A loop bearing a tryptophan, a short stretch of strand and neighboring helices studded with glutamates and lysines make up the surface that this minibinder covers. The target is a pyridoxamine 5'-phosphate oxidase N-terminal domain-containing protein. All structures and outcomes here are a model's predictions, untested by experiment.

The target sequence: MKEFIANIQTAIIGTLDAKGDPFSSYAPYVYDNNRFYVYISDIATHAKNIQANPKASLFFVEDESKTENLFARKRVSLQCDSTKIVRWTERFEAVMGLFAQKFDAKMVKTLKKMTDFNLYELKVNYGEATFGFGKAYFVGGENMDELVARTGDNPHHGVK

The 89-residue starting binder: MKRYSKLTEEEAEKIQDEYFEYLLDNGIEKPEFEDFIEFLKSKGVEVEGKKDYKFALLFLLWARRKYLRKNGKENKEEVLKELDEVEDQ

Predicted starting complex, target first:
């Protein structure tokens, strides 16, 4: 799971608007110590959504052009709760440092000073992963980073 | 007293929000660092050592920029340079 996600530089994000309707977006992310982080602008819809409702999903999917069977496309779906990380704290500095290592350091330094961007931590509380037919998993373990095989209830059993 | 860099996320956000509202309510465009230090003391928070001073000063300069933008003024080059200089320390 971690290697699959690490090869994908942006996360697809699901959020809930004021009417409770789902909204899809994306952002560059950092994953560290079993937490996901996004640094996003307050003027964007997904930021307004998570400020009003901290529930968010993260979706990672294999590149369509590299998928042999689109009905068995590799993917990870995570349900998260978001928390704002307050700027100019040790934690904010540490996470923004990870963004600078993963992405363009000069770009990240510029965005870090903008007054309409905020850093959010996303904690996984539920997850599913699929790595082919018959290879369906729940995300589990104490840190929500382990794959737990689905037993006895795979509706796609025998279609590989 | 609790040190600024040892505040929890919730404590830090509350203090930052309260100080920003104080700037807005009183029309303070150029807040002084010493005034922010006294504000922190009134909340039971002290600034001691290099890390505390850096984080407090970075917040103050960022808050000043946020105040100017909220009031429709262009960002001043001086504030942006000060932010760069403090952060690069």
């Amino acid at each position: 799971m971690k290697e699959f996600i690490a090869n994908i530089q942006t996360a697809i994000i699901g959020t809930l608007d004021a009417k409770g309707d789902p909204f899809s977006s994306y952002a560059p992310y950092v994953y560290d110590n079993n937490r996901f982080y996004v640094y996003i602008s307050d003027i964007a819809t997904h930021a307004k959504n998570i400020q009003a409702n901290p529930k968010a999903s993260l979706f990672f999917v294999e590149d369509e052009s590299k998928t042999e069977n689109l009905f068995a496309r590799k993917r990870v779906s995570l349900q998260c709760d978001s928390t704002k990380i307050v700027r100019w704290t040790e934690r904010f500095e540490a996470v923004m440092g990870l963004f600078a290592q993963k992405f363009d350091a000069k770009m990240v330094k510029t965005l870090k000073k903008m007054t309409d961007f905020n850093l959010y931590e996303l904690k996984v509380n539920y997850g599913e992963a699929t790595f082919g037919f018959g290879k369906a998993y729940f995300v589990g373990g104490e840190n929500m980073d382990e794959l737990v095989a689905r037993t006895g209830d795979n509706p796609h059993h025998g279609v590989k | 007293m609790k040190r600024y860099s040892k505040l929890t996320e919730e404590e830090a956000e509350k203090i930052q929000d309260e100080y920003f509202e104080y700037l807005l309510d009183n029309g303070i465009e150029k807040p002084e660092f010493e005034d922010f230090i006294e504000f922190l003391k009134s909340k039971g928070v002290e600034v001691e050592g290099k890390k505390d001073y850096k984080f407090a000063l970075l917040f103050l300069l960022w808050a000043r920029r946020k105040y100017l933008r909220k009031n429709g003024k262009e960002n001043k080059e001086e504030v942006l340079k000060e932010l760069d200089e403090v952060e690069d320390q």

The binder's helix 1 runs along target K84 to R87, helix 3 covers target W88 and T115, and helix 4 faces target K109, K112 and K113. Each round edits the reference, the best design so far, which is initially the starting binder.

Round 1 changes W to V at position 62, where the binder's tryptophan rests against target R87, W88 and T115. The variant ranks far lower than the reference and cannot be placed reliably on the target. Valine is probably too short to span those residues, and its branched shape suits a helix poorly.

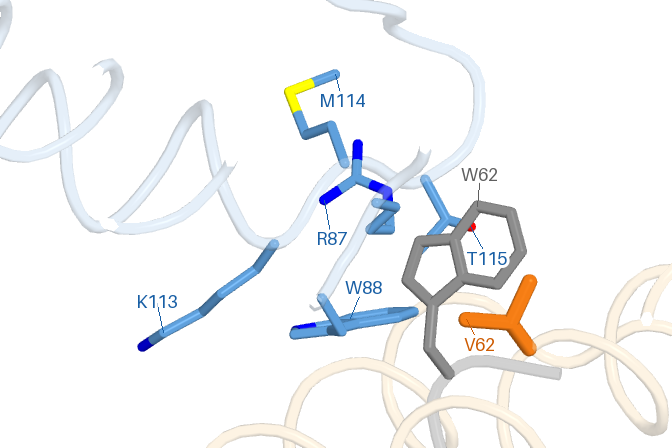
W to V at position 62 beside target R87, W88 and T115, with the old side chain gray, the new one orange and target residues blue. These views use one predicted model apiece and draw its polar contacts as dashes; only those that persist from model to model count as bonds in the text.

Round 2 pairs Y to F at position 4 with Q to E at position 16. Binder Y4 only grazes target W88, while Q16 hydrogen-bonds to the backbone of target R87. The pair is predicted to impair binding, and the pose is uncertain. Glutamate cannot donate a hydrogen bond as glutamine can, which may matter, though neither edit is tested alone.

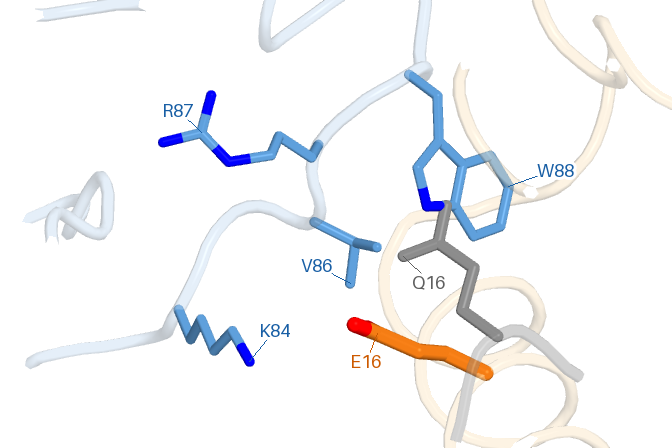
Q to E at position 16, near target V86, R87 and W88.

Round 3 makes F to P at position 55, L to F at position 58 and F to L at position 59. All three original residues touch target W88, and F55 also meets target T89, E90 and E93. This is a much poorer predicted binder, with no dependable pose. Proline may disrupt helix 3, although the other edits could contribute.

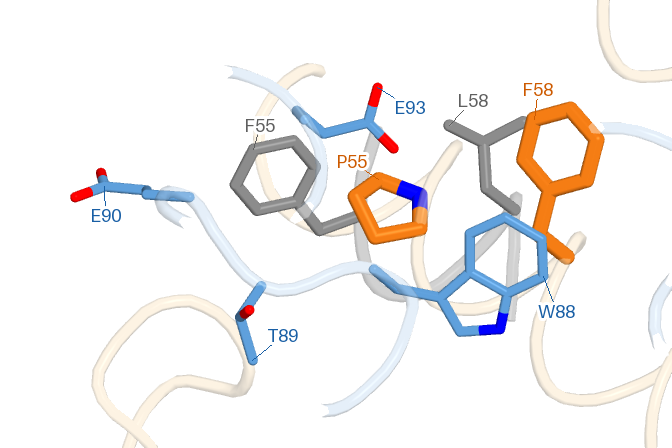
F to P at position 55 and L to F at position 58, by target W88, T89, E90 and E93.

Round 4 combines E to K at position 9, E to L at position 13 and K to I at position 66. Binder E9 touches target I85 and hydrogen-bonds to the V86 backbone, E13 forms a salt bridge with target K84, and K66 touches target T115. The variant scores below the reference, its placement unresolved. Removing negative charge near target K84 is one plausible cause.

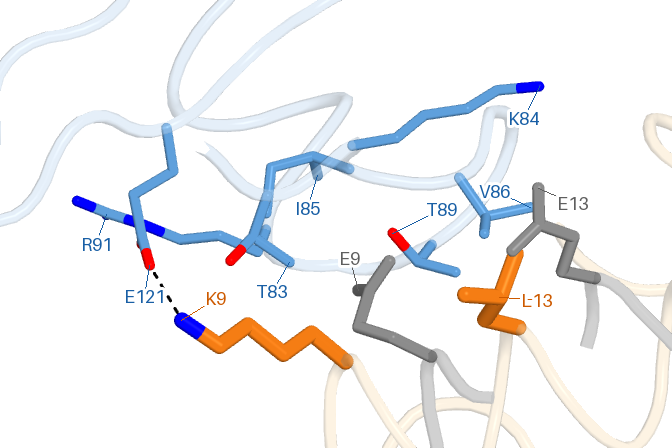
E to K at position 9 and E to L at position 13, along target K84, I85 and V86.

Round 5 brings F to V at position 55, W to N at position 62 and K to L at position 66. Between them, the old residues cover target R87 to E90, E93 and T115. These edits are expected to reduce affinity. No trustworthy pose emerges, perhaps because two aromatic rings leave target W88 at once.

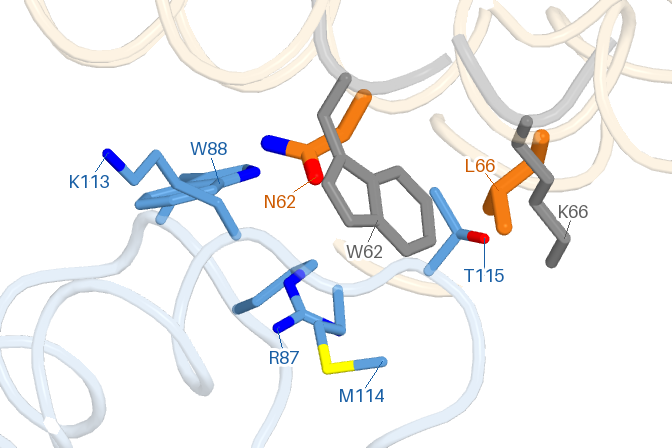
W to N at position 62 and K to L at position 66, overlaid on the reference pose near target W88 and T115.

Round 6 tries F to L at position 55 with R to E at position 69. Binder F55 lies against target W88, T89, E90 and E93, and R69 hydrogen-bonds to target T115. The variant ranks higher and becomes the reference. L55 keeps only the T89 contact, while E69 both hydrogen-bonds to T115 and rests against it. Glutamate may suit this lysine-rich surface, but either edit could be responsible.

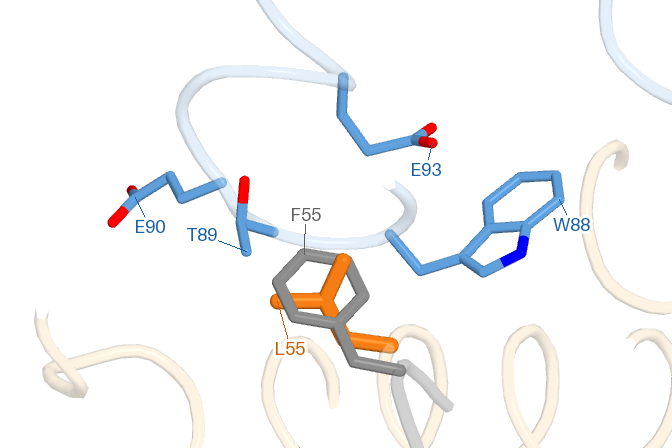
F to L at position 55, facing target W88, T89, E90 and E93.

Round 7 introduces A to R at position 12, L to R at position 58 and W to Y at position 62. Binder A12 brushes target V86 and T89, while L58 and W62 both contact target W88. The result scores far below the reference and has no reliable pose. Fitting long, charged arginines around the target loop may be costly.

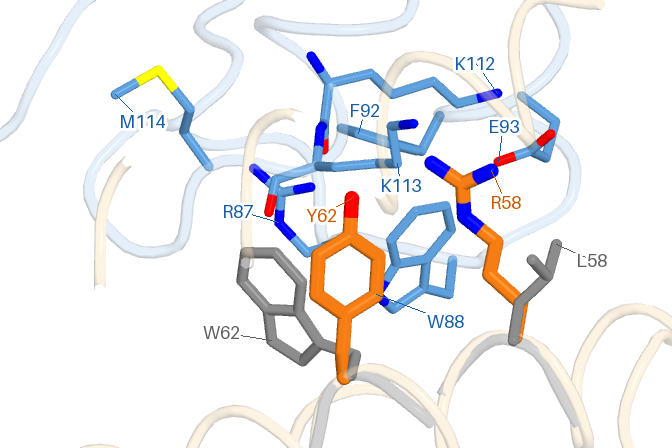
W to Y at position 62 and L to R at position 58, overlaid on the reference pose around target R87, W88 and E93.

Round 8 changes E to N at position 9, where the glutamate touches target I85 and V86 and hydrogen-bonds to the V86 backbone. The edit is predicted to improve binding greatly and is carried forward. N9 hydrogen-bonds to the backbones of both target K84 and V86. Its short amide can donate and accept hydrogen bonds, which likely suits this exposed main chain.

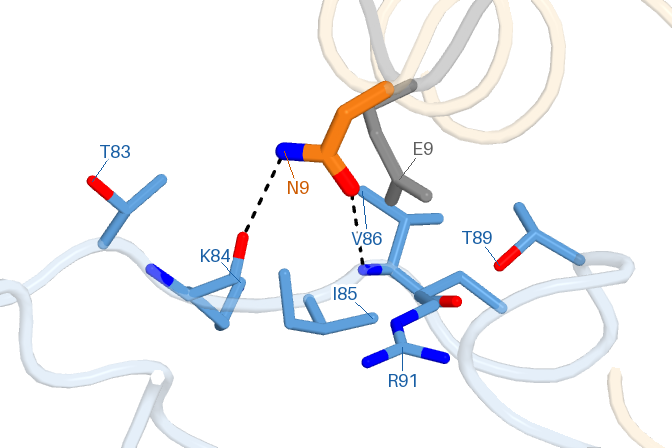
E to N at position 9, alongside target K84, I85 and V86.

Round 9 applies L to R at position 58 and W to Y at position 62. Binder L58 touches target W88, and W62 now meets target R87, W88, K113 and T115. The pair ranks far lower. R58 forms a salt bridge with target E93 but sits close to the positive K112. Y62 gains a hydrogen bond to the T115 backbone and loses K113. Repulsion or burial of polar groups may outweigh the new bonds.

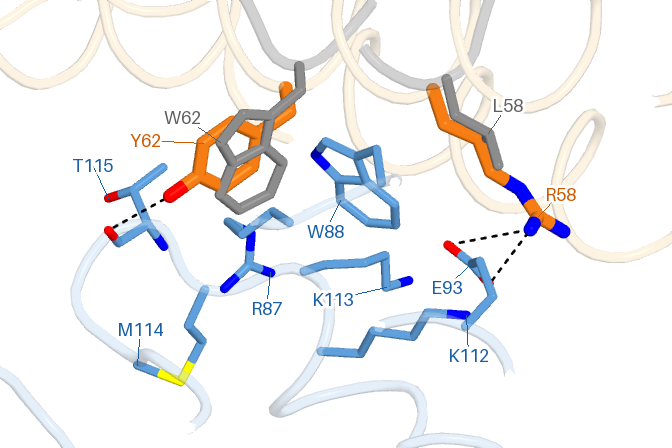
W to Y at position 62 and L to R at position 58, among target W88, E93, K112 and T115.

Round 10 tests E to W at position 87. This binder glutamate touches target W88 and forms a salt bridge with K112, though it lies near the target's negative E93. The variant is a poorer predicted binder. W87 contacts target W88, K112 and K113, but the extra packing apparently cannot replace the salt bridge.

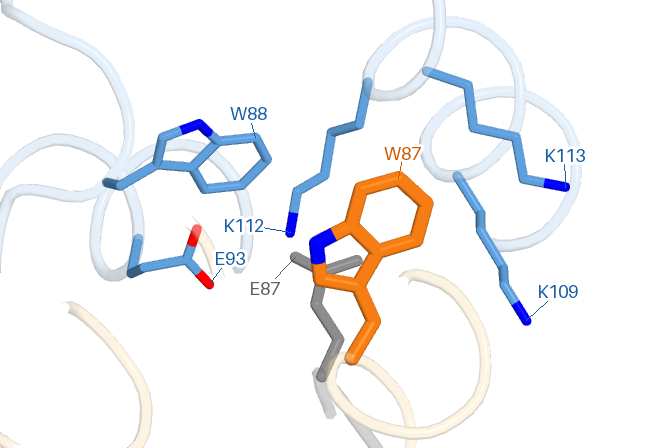
E to W at position 87, near target W88, K112 and K113.

Round 11 makes E to R at position 87, again replacing the partner of target K112. This is expected to reduce affinity sharply. The arginine still touches target W88 and K112, but puts like charges together. Turning attraction into repulsion would explain a larger penalty than with neutral tryptophan.

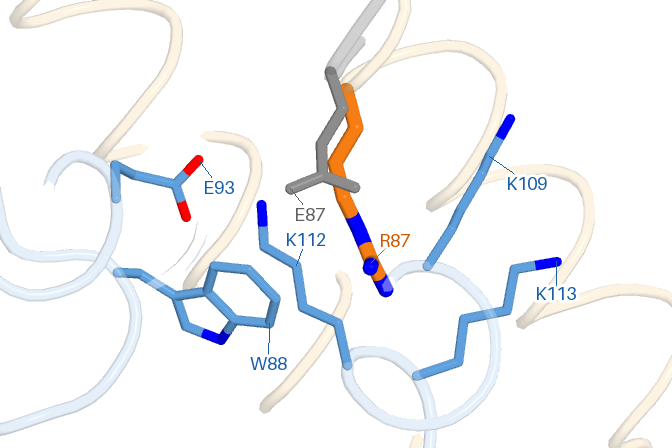
E to R at position 87, near target W88, E93 and K112.

Round 12 combines N to E at position 9, W to Y at position 62 and D to K at position 88. Binder N9 bonds to the target backbone, W62 covers target W88 and its neighbors, and D88 pairs with target K109. The variant scores far below the reference, without a credible pose. Undoing round 8 probably contributes, and a lysine facing K109 may add to the cost.

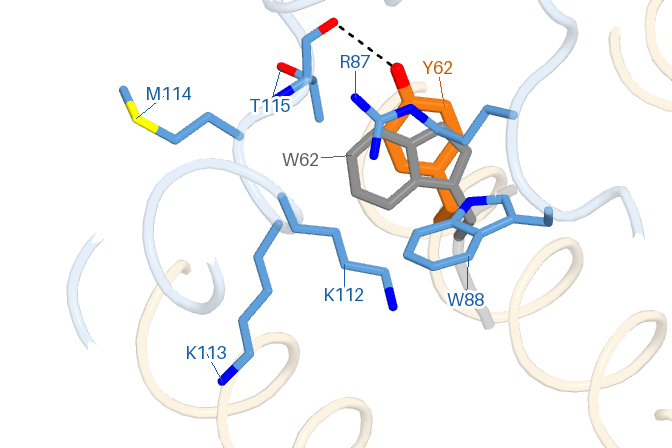
W to Y at position 62, beside target R87, W88 and T115.

Round 13 changes L to Q at position 55 and F to L at position 59. In the reference, L55 touches target T89 and E90, and F59 leans on target W88. The pair ranks lower. Both new side chains only skim the target, suggesting a loss of nonpolar packing.

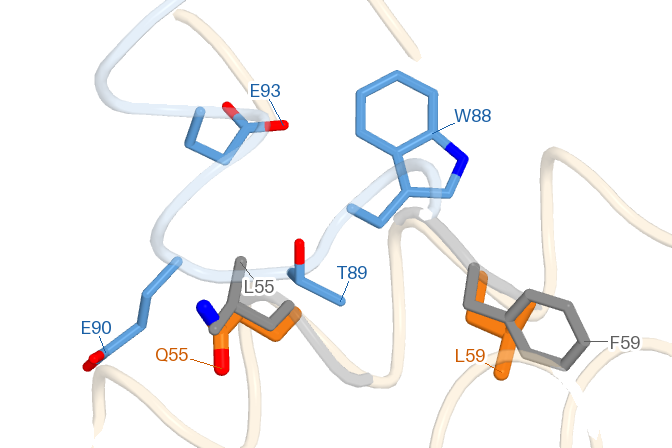
L to Q at position 55 and F to L at position 59, by target W88, T89 and E90.

Round 14 tries D to L at position 84, whose aspartate touches target K109 and forms a salt bridge with K113. The edit is predicted to impair binding severely. Leucine rests against target K113 but cannot balance its charge, the likely reason for the drop.

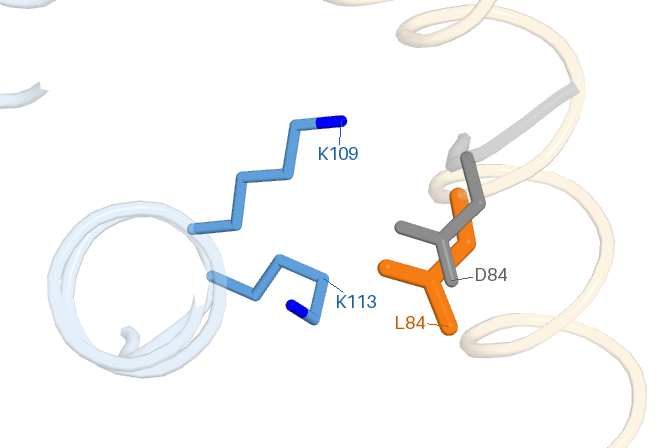
D to L at position 84, facing target K109 and K113.

Round 15 makes L to M at position 58, W to F at position 62 and R to E at position 65. Binder L58 and W62 touch target W88, while R65 touches target T115 and hydrogen-bonds to the K113 backbone. The variant scores above the reference and replaces it. M58 keeps target W88, F62 keeps R87, W88 and T115, and E65 keeps T115 but loses the backbone bond. Binder L55 and K66 pick up target W88 and T115, respectively. Closer packing or a better charge match may help, but the contacts single out no edit.

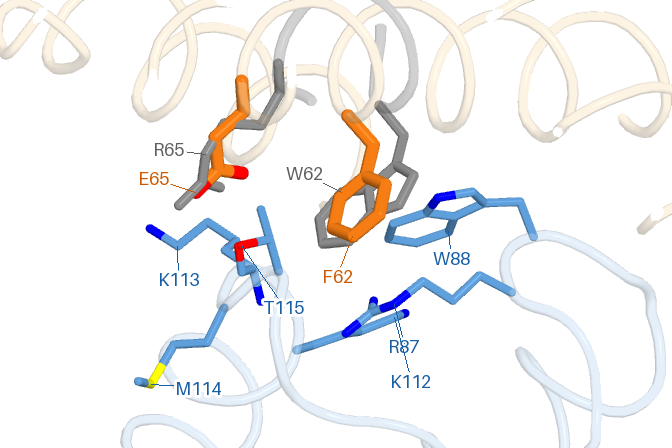
W to F at position 62 and R to E at position 65, near target R87, W88, K113 and T115.

This design is the best overall. It carries the edits of rounds 6, 8 and 15, ranks far higher than the start and has a confidently predicted interface.

Its sequence: MKRYSKLTNEEAEKIQDEYFEYLLDNGIEKPEFEDFIEFLKSKGVEVEGKKDYKLALMFLLFAREKYLEKNGKENKEEVLKELDEVEDQ

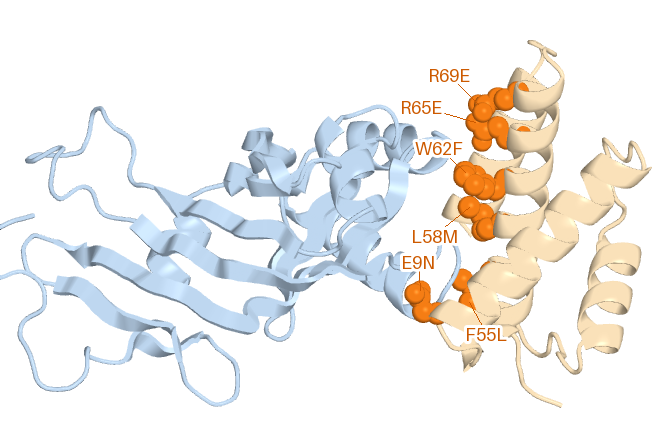
The final complex, with the target pale blue, the binder pale orange and side chains that differ from the start as orange spheres.

Against this target, the predictions favor a nonpolar cradle around target W88, supplied by binder L55, M58, F59 and F62. On helix 1, they favor asparagine at position 9 for bonding to the target backbone, with E13 and Q16 retained nearby. Helix 4 fares best with acidic side chains facing the target's lysines: single edits support D84 and E87, while the case for D88 is less direct. Binder E65 and E69 fit beside target T115, though each arrives with other edits.

The predictions argue against valine at position 62 and against removing the negative charge at binder positions 84 and 87. Proline or glutamine at 55, arginine at 58, leucine at 59 and tyrosine at 62 also deserve caution, although they are tested only in combinations.